The target is thiamine pyrophosphokinase from Sphingobacteriaceae.

Target sequence: MSSHHIVREKQEPALLILNLDGFDAENLGQLLEWSPVIIVPLSLYEKLWSMGIKVDVILVPYGEAPIQLQEHATMFNAQTNVLDAAFAYLIKEAFPAVNVIAAEFNPISYRAIAKQLDLVVFAQGWKNFAVKSGFQKWKAAGERVRIHEPTKISNLKLSGLKALGADEFLTANDGFFSLSFDDDLVFISEEL

Starting minibinder: VRIRPARLRRIARRAAREEKGHRTSDFNFSVVRELPDEDGRLRRVRIYIQRHNGNFDFDYQVLD

Co-folded model of the target and the binder:
């Protein structure tokens, strides 16, 4: 192994837990099964500990005093807000991907980081993620898909989707749906 | 024809671990298994196992 090509042994995405209220336990179990590095804000640490979930990184909000601690968790201080601290940690540690459990998905908060690493955000019963042109995925017919701001996407071409509204679609058949477009990346969502 | 979701999830997770292990790369592959439907009748089922951006996902198609 060449020293200038140090391969990180982090084969699984980090799991950033910003919220667990209303998040389905089956979906949480699937994310945990891959043994991810688990990153949480300080405010959620005790809840996760009570659930028997080992936390690897604790994000300490700006201006808060460090606590005494868990000897096996890294504390990472936010310079602004917790979400930006999470992104700074992920970049610093060269994570290739992150799964986020959040109360809501605001594309503006995630667009810059989605250009730097693979991102999936689970919020409000939806799985939200960035795709590049040529993305395709197999799904059974009748599954709900959203495309964020489709009228703002240059040269958007769809296959395997039927429109339900301005930004909502159903998968048309048991088969692949696909997107092509000229933009660098596009956010789409799938209902959980 | 419906296949019980919990059984599908177990099979899909096992297949993903055996095929891909703990990888960050995206993948898309399928396996064929015999599974009982809700009435207990064995069906040939193609299970599509997909990972995008580190997120594991699956779906299926009854072949017969």
């Amino acid at each position: 192994m060449s020293s200038h090509h140090i391969v990180r042994e982090k084969q699984e995405p980090a799991l950033l837990i910003l919220n667990l209220d209303g998040f389905d336990a089956e979906n949480l179990g699937q994310l945990l099964e891959w043994s991810p590095v688990i990153i949480v804000p300080l405010s959620l640490y005790e809840k996760l500990w009570s659930m028997g979930i080992k936390v690897d990184v604790i994000l300490v909000p700006y201006g808060e005093a460090p606590i005494q601690l868990q000897e096996h968790a890294t504390m990472f201080n936010a310079q602004t807000n917790v979400l930006d601290a999470a992104f700074a940690y992920l970049i610093k540690e060269a994570f290739p991907a992150v799964n986020v459990i959040a109360a809501e998905f605001n594309p503006i908060s995630y667009r810059a980081i989605a250009k730097q690493l693979d991102l999936v955000v689970f919020a409000q019963g939806w799985k939200n993620f960035a795709v590049k042109s040529g993305f395709q995925k197999w799904k059974a017919a009748g599954e709900r898909v959203r495309i964020h701001e489709p009228t703002k996407i240059s040269n958007l071409k769809l296959s395997g989707l039927k429109a339900l509204g301005a930004d909502e679609f159903l998968t048309a058949n048991d088969g692949f749906f696909s997107l092509s477009f000229d933009d660098d990346l596009v956010f789409i969502s799938e209902e959980l | 024809v419906r296949i019980r979701p919990a059984r599908l999830r177990r099979i899909a997770r096992r297949a993903a671990r055996e095929e891909k292990g703990h990888r960050t790369s995206d993948f898309n592959f399928s396996v064929v298994r015999e599974l009982p439907d809700e009435d207990g009748r064995l069906r040939r089922v193609r299970i599509y196992i997909q990972r995008h951006n580190g997120n594991f996902d699956f779906d299926y198609q009854v072949l017969d």

All structures and outcomes described here come from computation, and none has been measured in an experiment.

What does Asp59→Asn do in the binder's third strand? Predicted affinity is higher, and this variant becomes the working design. Asp59 lies against the target's Trp138, Lys139 and Ala140, close to the like charge of Glu143. The neutral Asn trades a hydrogen bond to the Ala140 backbone for one to the Trp138 backbone, and binder Tyr48 gains a bond to Trp138 too. Relief from charge repulsion probably contributes.

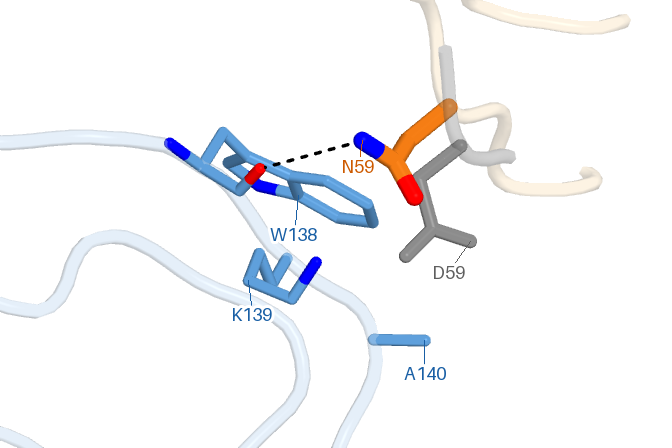
Asp59→Asn beside target Trp138, Lys139 and Ala140, with the old side chain gray, the new one orange and the target's residues blue. Dashes in these pictures mark polar contacts in a single prediction; a bond that most other predictions lack is treated as absent in the text.

What about Asn28→Gly in the first strand with Gln50→His in the second? Predicted affinity is far lower. Asn28 normally touches target Phe176, while Gln50 meets target Lys137 and hydrogen-bonds to the Trp138 backbone. The variant cannot be placed reliably on the target. Glycine may loosen the strand, or histidine may lack glutamine's reach.

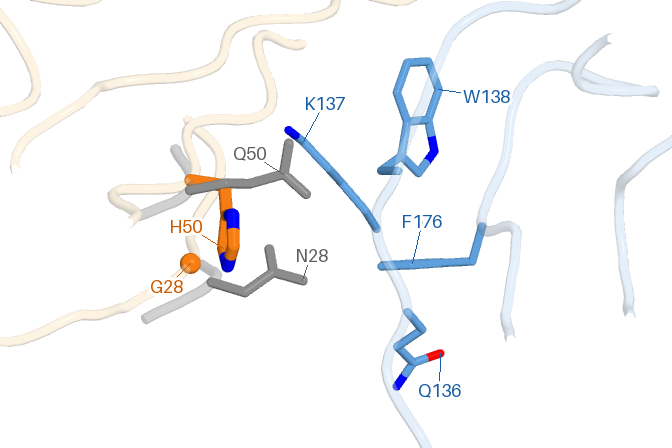
Asn28→Gly and Gln50→His with target Gln136, Lys137, Trp138 and Phe176.

How does Gln61→Val fare in the third strand? It gives much lower predicted affinity. Gln61 rests against target Trp138, and with valine no dependable binding pose emerges. Valine generally suits strands, so the problem may be its shorter reach or missing amide.

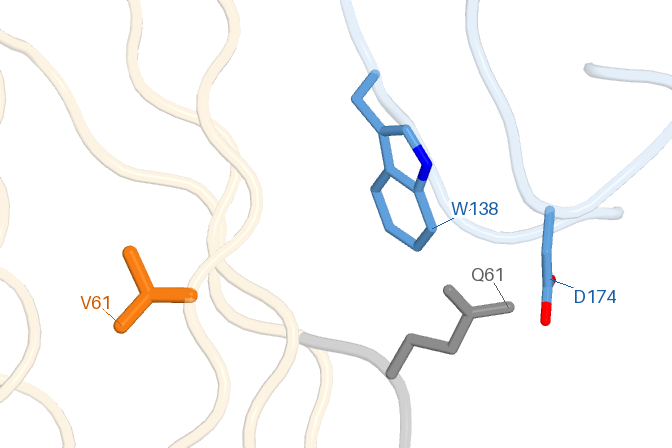
Gln61→Val laid onto the earlier design's pose, with target Trp138 and Asp174.

What happens with Asn28→Gln and Tyr48→His, in the first and second strands? Predicted affinity is far higher, and both mutations join the working design. Where Asn28 touches target Phe176, the longer Gln hydrogen-bonds to the backbone of target Gln136. His48 gives up tyrosine's hydrogen bond to target Trp138 but keeps a ring against it.

Binder Gln50 also gains a bond to the Gln136 backbone, binder Lys20 replaces Arg51 in a salt bridge with target Glu12, and binder Asn55 loses its packing against target Lys127. A better fit along the target's strand is plausible, though neither mutation can be credited alone.

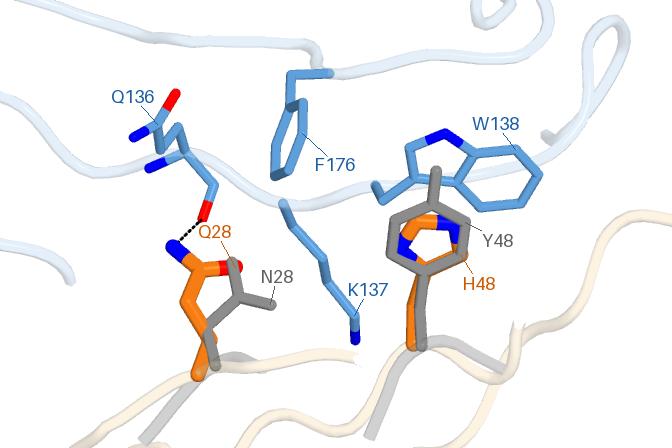
Asn28→Gln and Tyr48→His with target Gln136, Lys137, Trp138 and Phe176.

How does the design respond to Arg13→Asp and Arg17→Pro in its helix? Predicted affinity drops sharply. Both arginines lie against target Trp34, with Arg13 forming a salt bridge to target Glu33 and Arg17 bonding to that residue's backbone. Asp13 only grazes Trp34, and Pro17 has no consistent contact. The binder shifts, losing its salt bridges to target Glu26 and Glu12. Aspartate probably suits this acidic patch poorly, and proline may distort the helix.

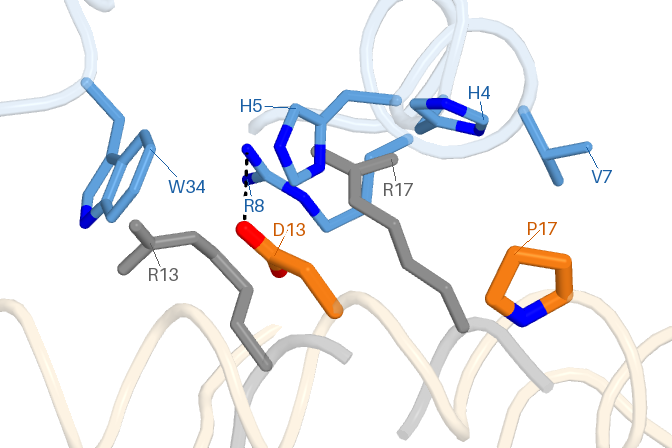
Arg13→Asp and Arg17→Pro, with the old binder laid onto the new pose near target His4, His5, Val7, Arg8 and Trp34.

What does Asn55→Val do in the third strand? Predicted affinity is much lower. Asn55 sits against target Val120 and hydrogen-bonds to target Asn99 and Lys127. Valine is similar in size but has no polar group for those bonds, which may explain why the variant has no trustworthy pose.

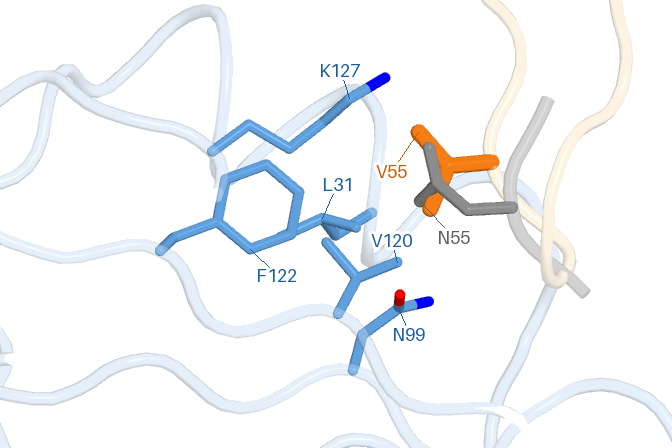
Asn55→Val among target Leu31, Asn99, Val120, Phe122 and Lys127.

How does Gln61→Val fare now that the binder carries Gln28 and His48? Once more, predicted affinity is far lower. In this working design Gln61 both touches and hydrogen-bonds to target Trp138, while the valine variant again cannot be placed with confidence. The same result in two backgrounds suggests that glutamine's length or polarity matters here.

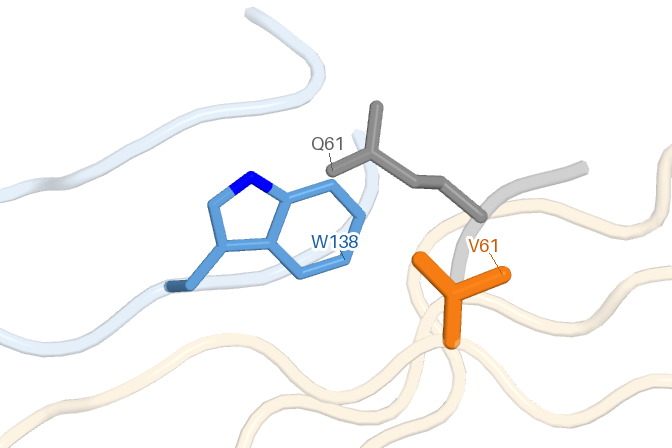
Gln61→Val laid onto the earlier design's pose, beside target Trp138.

What comes of pairing His48→Glu in the second strand with Asn53→His in the following loop? The pair has much lower predicted affinity. His48 leans on target Trp138, while Asn53 touches target Asp118 and bonds to the backbones of Leu119 and Ala130. The variant's pose is too uncertain to interpret. Glutamate removes a ring from beside the tryptophan, and histidine may not reproduce asparagine's bonding geometry.

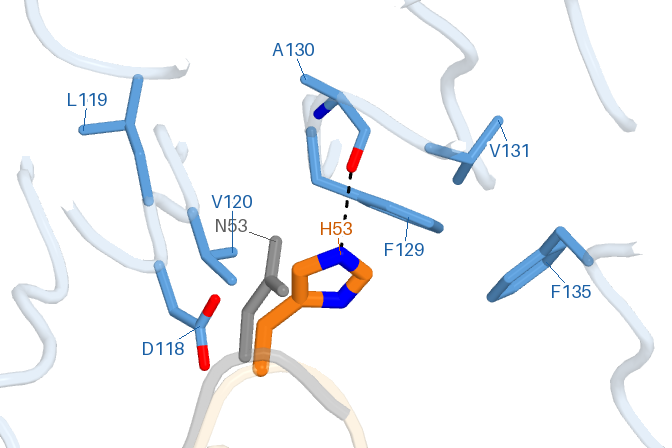
Asn53→His with target Asp118, Leu119, Phe129 and Ala130.

And Arg17→Glu in the helix with Gln50→Arg in the second strand? Predicted affinity falls a long way. Arg17 ordinarily contacts target Glu33 and Trp34, and Gln50 fits against target Phe135 and Lys137 while bonding to the Gln136 backbone. No reliable pose emerges. Either mutation could bring like charges together: Glu17 near target Glu33, or Arg50 near target Lys137.

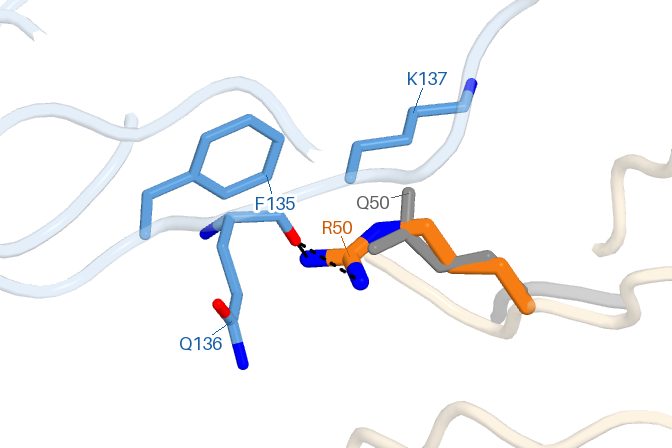
Gln50→Arg with target Phe135, Gln136 and Lys137.

What do the strand mutations Gln28→Ala and Asn55→Phe do together? They leave predicted affinity far lower. Ala28 loses the bond to target Gln136. Phe55 exchanges asparagine's hydrogen bonds for contact with target Asn27, Gln30, Leu31, Phe122 and Leu192. The binder moves, gaining salt bridges to target Glu12 and Glu33 but losing the bond from its Gln50 to target Gln136. The new contacts apparently cannot make up for the original polar fit.

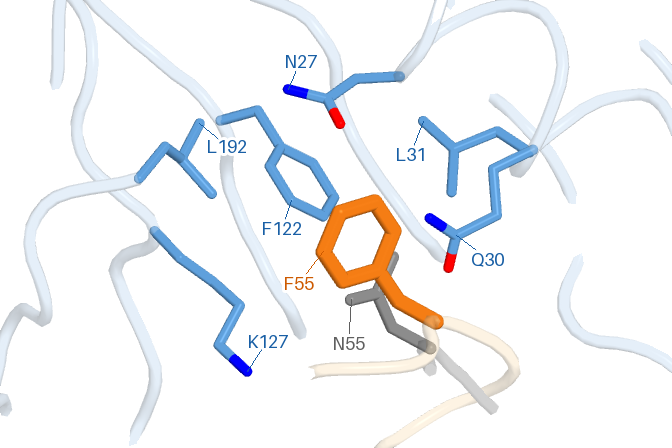
Asn55→Phe, with the old binder laid onto the new pose among target Asn27, Gln30, Leu31, Phe122 and Leu192.

What about His52→Met and Phe58→Met, in the second and third strands? Predicted affinity is much lower. His52 nestles against target Phe129 and Phe135, whereas Met52 meets Phe135 and Lys137. Position 58 loses its faint contact with target Trp34. Binder Gln50 switches its backbone bond from target Gln136 to Trp138, and binder Lys20 loses its salt bridge. A ring may suit the phenylalanine patch better, though replacing Phe58 could also disturb the binder's fold.

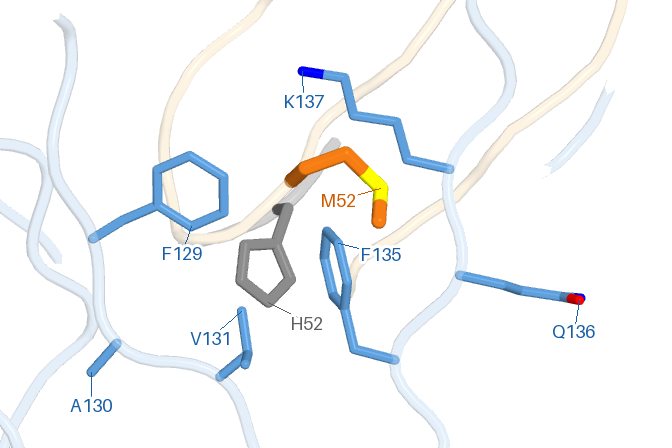
His52→Met with target Phe129, Val131, Phe135 and Lys137.

What does Ser25→Gly do in the loop after the helix? Predicted affinity is higher, so Gly25 enters the working design. Neither residue touches the target consistently, and the contacts do not explain the gain. Glycine may let the loop adopt a more comfortable backbone shape.

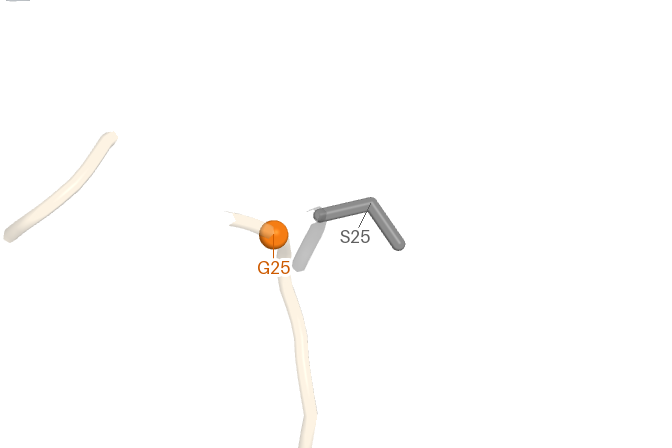
Ser25→Gly, with no target residue close enough to be drawn.

How does Lys20→Tyr fare in the helix? The result is far lower predicted affinity. Lys20 forms a salt bridge with target Glu12, which neutral tyrosine cannot do, and the variant has no dependable pose. The lost charge is a likely cause, although the ring's bulk may contribute.

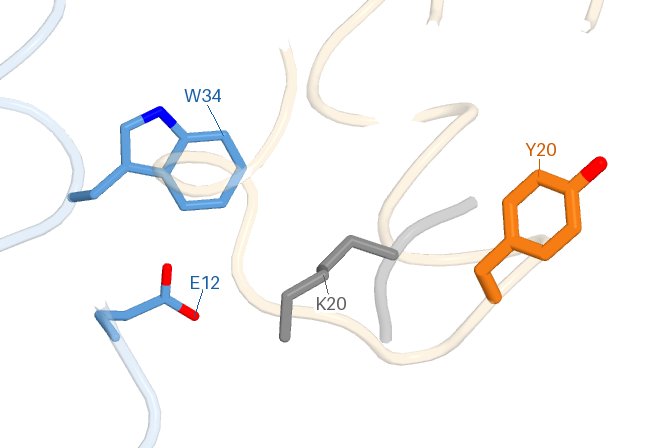
Lys20→Tyr laid onto the earlier design's pose, with target Glu12 and Trp34.

What if His52→Met comes with Asn55→Gln on the neighboring strand? Predicted affinity is much lower. His52 touches target Phe129, Val131 and Phe135, of which Met keeps only Phe135. Gln55 retains its contacts with target Val120 and Lys127 but lacks the bond to Asn99. As in the earlier Met52 variant, binder Gln50 switches backbone partners and binder Asn53 leaves target Asp118. That shared pattern points toward methionine without isolating it.

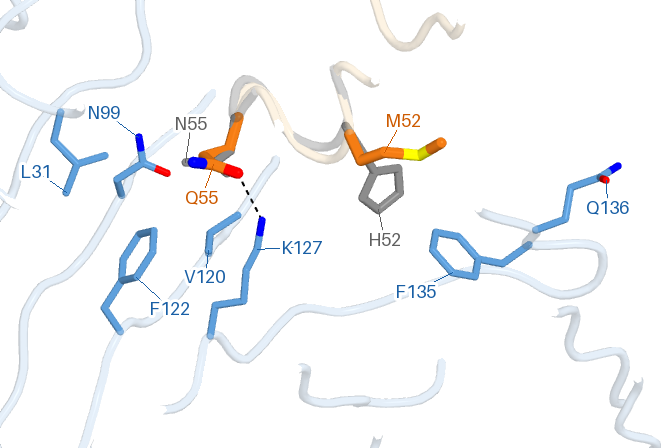
His52→Met and Asn55→Gln with target Asn99, Val120, Lys127 and Phe135.

What does Arg13→Lys do in the helix? Predicted affinity is essentially unchanged, and the working design keeps Arg13. Lysine preserves the salt bridge to target Glu33, adds a bond to its backbone and touches Trp34. Meanwhile, binder Arg9 moves its salt bridge from target Glu26 to Glu33, and binder Asn55 loses its bond to target Lys127. Either positive side chain seems to serve at this position.

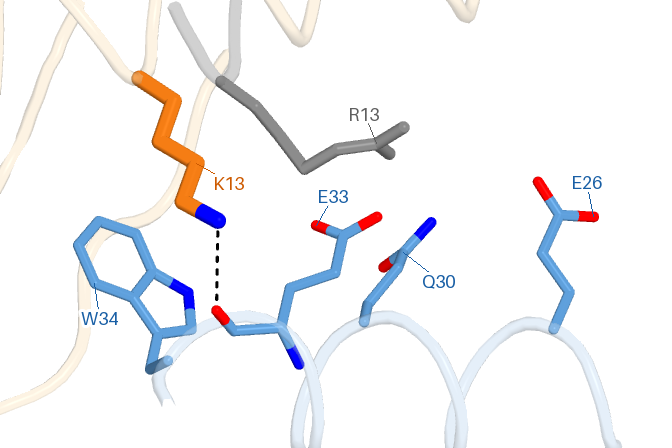
Arg13→Lys with target Glu26, Gln30, Glu33 and Trp34.

How about Arg9→Met in the helix with Asn53→Arg in the loop between strands? Predicted affinity ends up far lower. Met9 still touches target Gln30 but loses the salt bridge to Glu26. Arg53 gains a salt bridge to target Asp118 and bonds to the Ala114 backbone, while its own backbone bonds to that of target Leu119. However, it lacks asparagine's bond to target Ala130 and approaches the positive Lys132, and binder Asn55 lets go of target Asn99. Either mutation could be responsible.

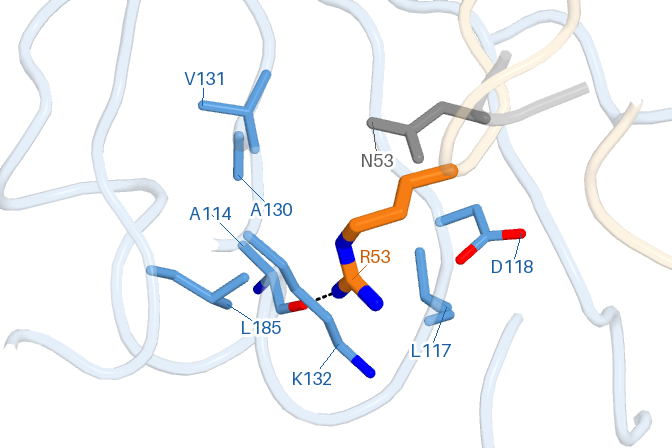
Asn53→Arg with target Ala114, Asp118, Ala130 and Lys132.

What follows from Ala16→Gly in the helix and Gln50→Phe in the second strand? The variant has much lower predicted affinity. Gly16 loses alanine's light touch on target Trp34. Phe50 lies against target Lys137 and Trp138, without glutamine's Phe135 contact or Gln136 backbone bond. Binder His52 also loses touch with target Val131. The missing hydrogen bond may matter, as may glycine's tendency to destabilize helices.

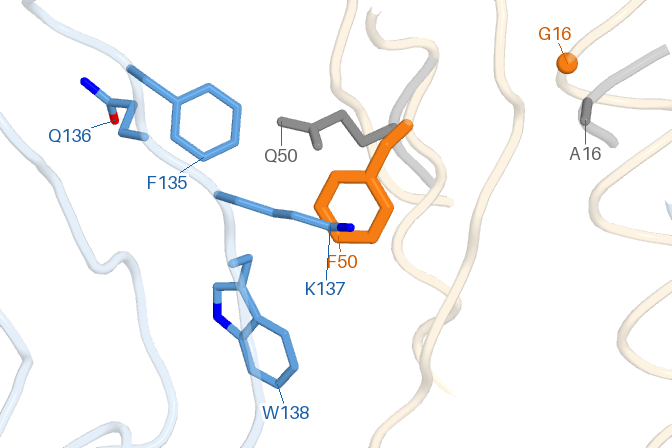
Ala16→Gly and Gln50→Phe with target Phe135, Gln136, Lys137 and Trp138.

What happens with Arg9→Ser in the helix and Asp57→Ala in the third strand? Predicted affinity is far lower. Arg9's salt bridge to target Glu26 disappears, as does Asp57's to target Lys137. Ser9 merely brushes target Gln30, and Ala57 scarcely reaches target Lys127 and Lys137. Removing Asp57 also takes away a like charge near target Glu190, but any relief seems outweighed by the lost pairings.

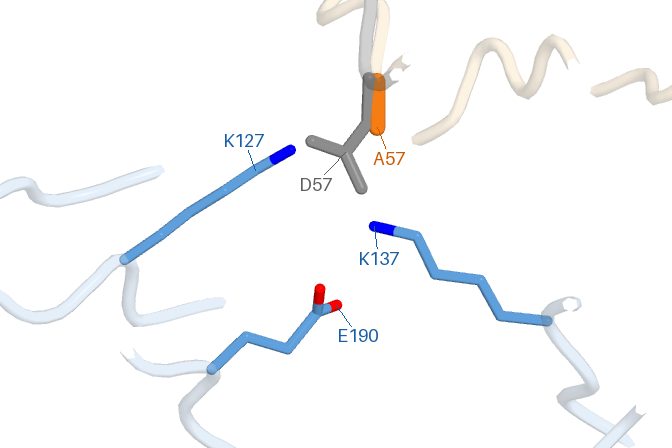
Asp57→Ala with target Lys127, Lys137 and Glu190.

The best design overall carries Ser25→Gly, Asn28→Gln, Tyr48→His and Asp59→Asn. Its predicted affinity is far higher than the starting design's, and its interface is modelled with confidence.

Final sequence: VRIRPARLRRIARRAAREEKGHRTGDFQFSVVRELPDEDGRLRRVRIHIQRHNGNFDFNYQVLD

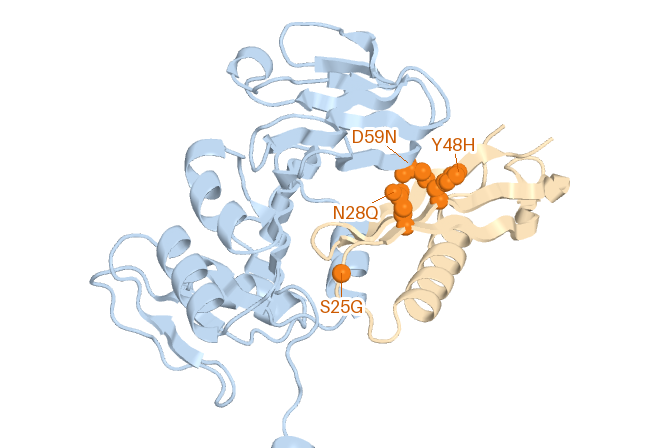
The whole final complex, with the target pale blue, the binder pale orange and the side chains that differ from the start as orange spheres.

On the binder's helix, the predictions favor positive side chains at positions 9, 13 and 20, facing target Glu26, Glu33 and Glu12 respectively. Position 13 accepts Arg or Lys. Binder Arg17 and Phe56 cover target Trp34.

Across the strands and their connecting loop, they favor amides and modest rings. Binder Gln50, Asn53 and Asn59 bond to the target's backbone, and Asn55 bonds to target Asn99 and Lys127. Binder His48 and Gln61 rest on target Trp138, His52 meets the target's phenylalanine patch, and Asp57 pairs with target Lys137. Gln28 is favored together with His48, though it has no steady contact in the final model, and glycine is preferred to serine at position 25.

The predictions argue against a negative charge at binder position 59, valine at 55 or 61, and tyrosine at 20. Less directly, because the evidence comes from paired mutations, they also discourage removing the helix's positive charges, putting proline or glycine within it, and trading hydrogen-bonding amides for bulky side chains at 50, 53 or 55.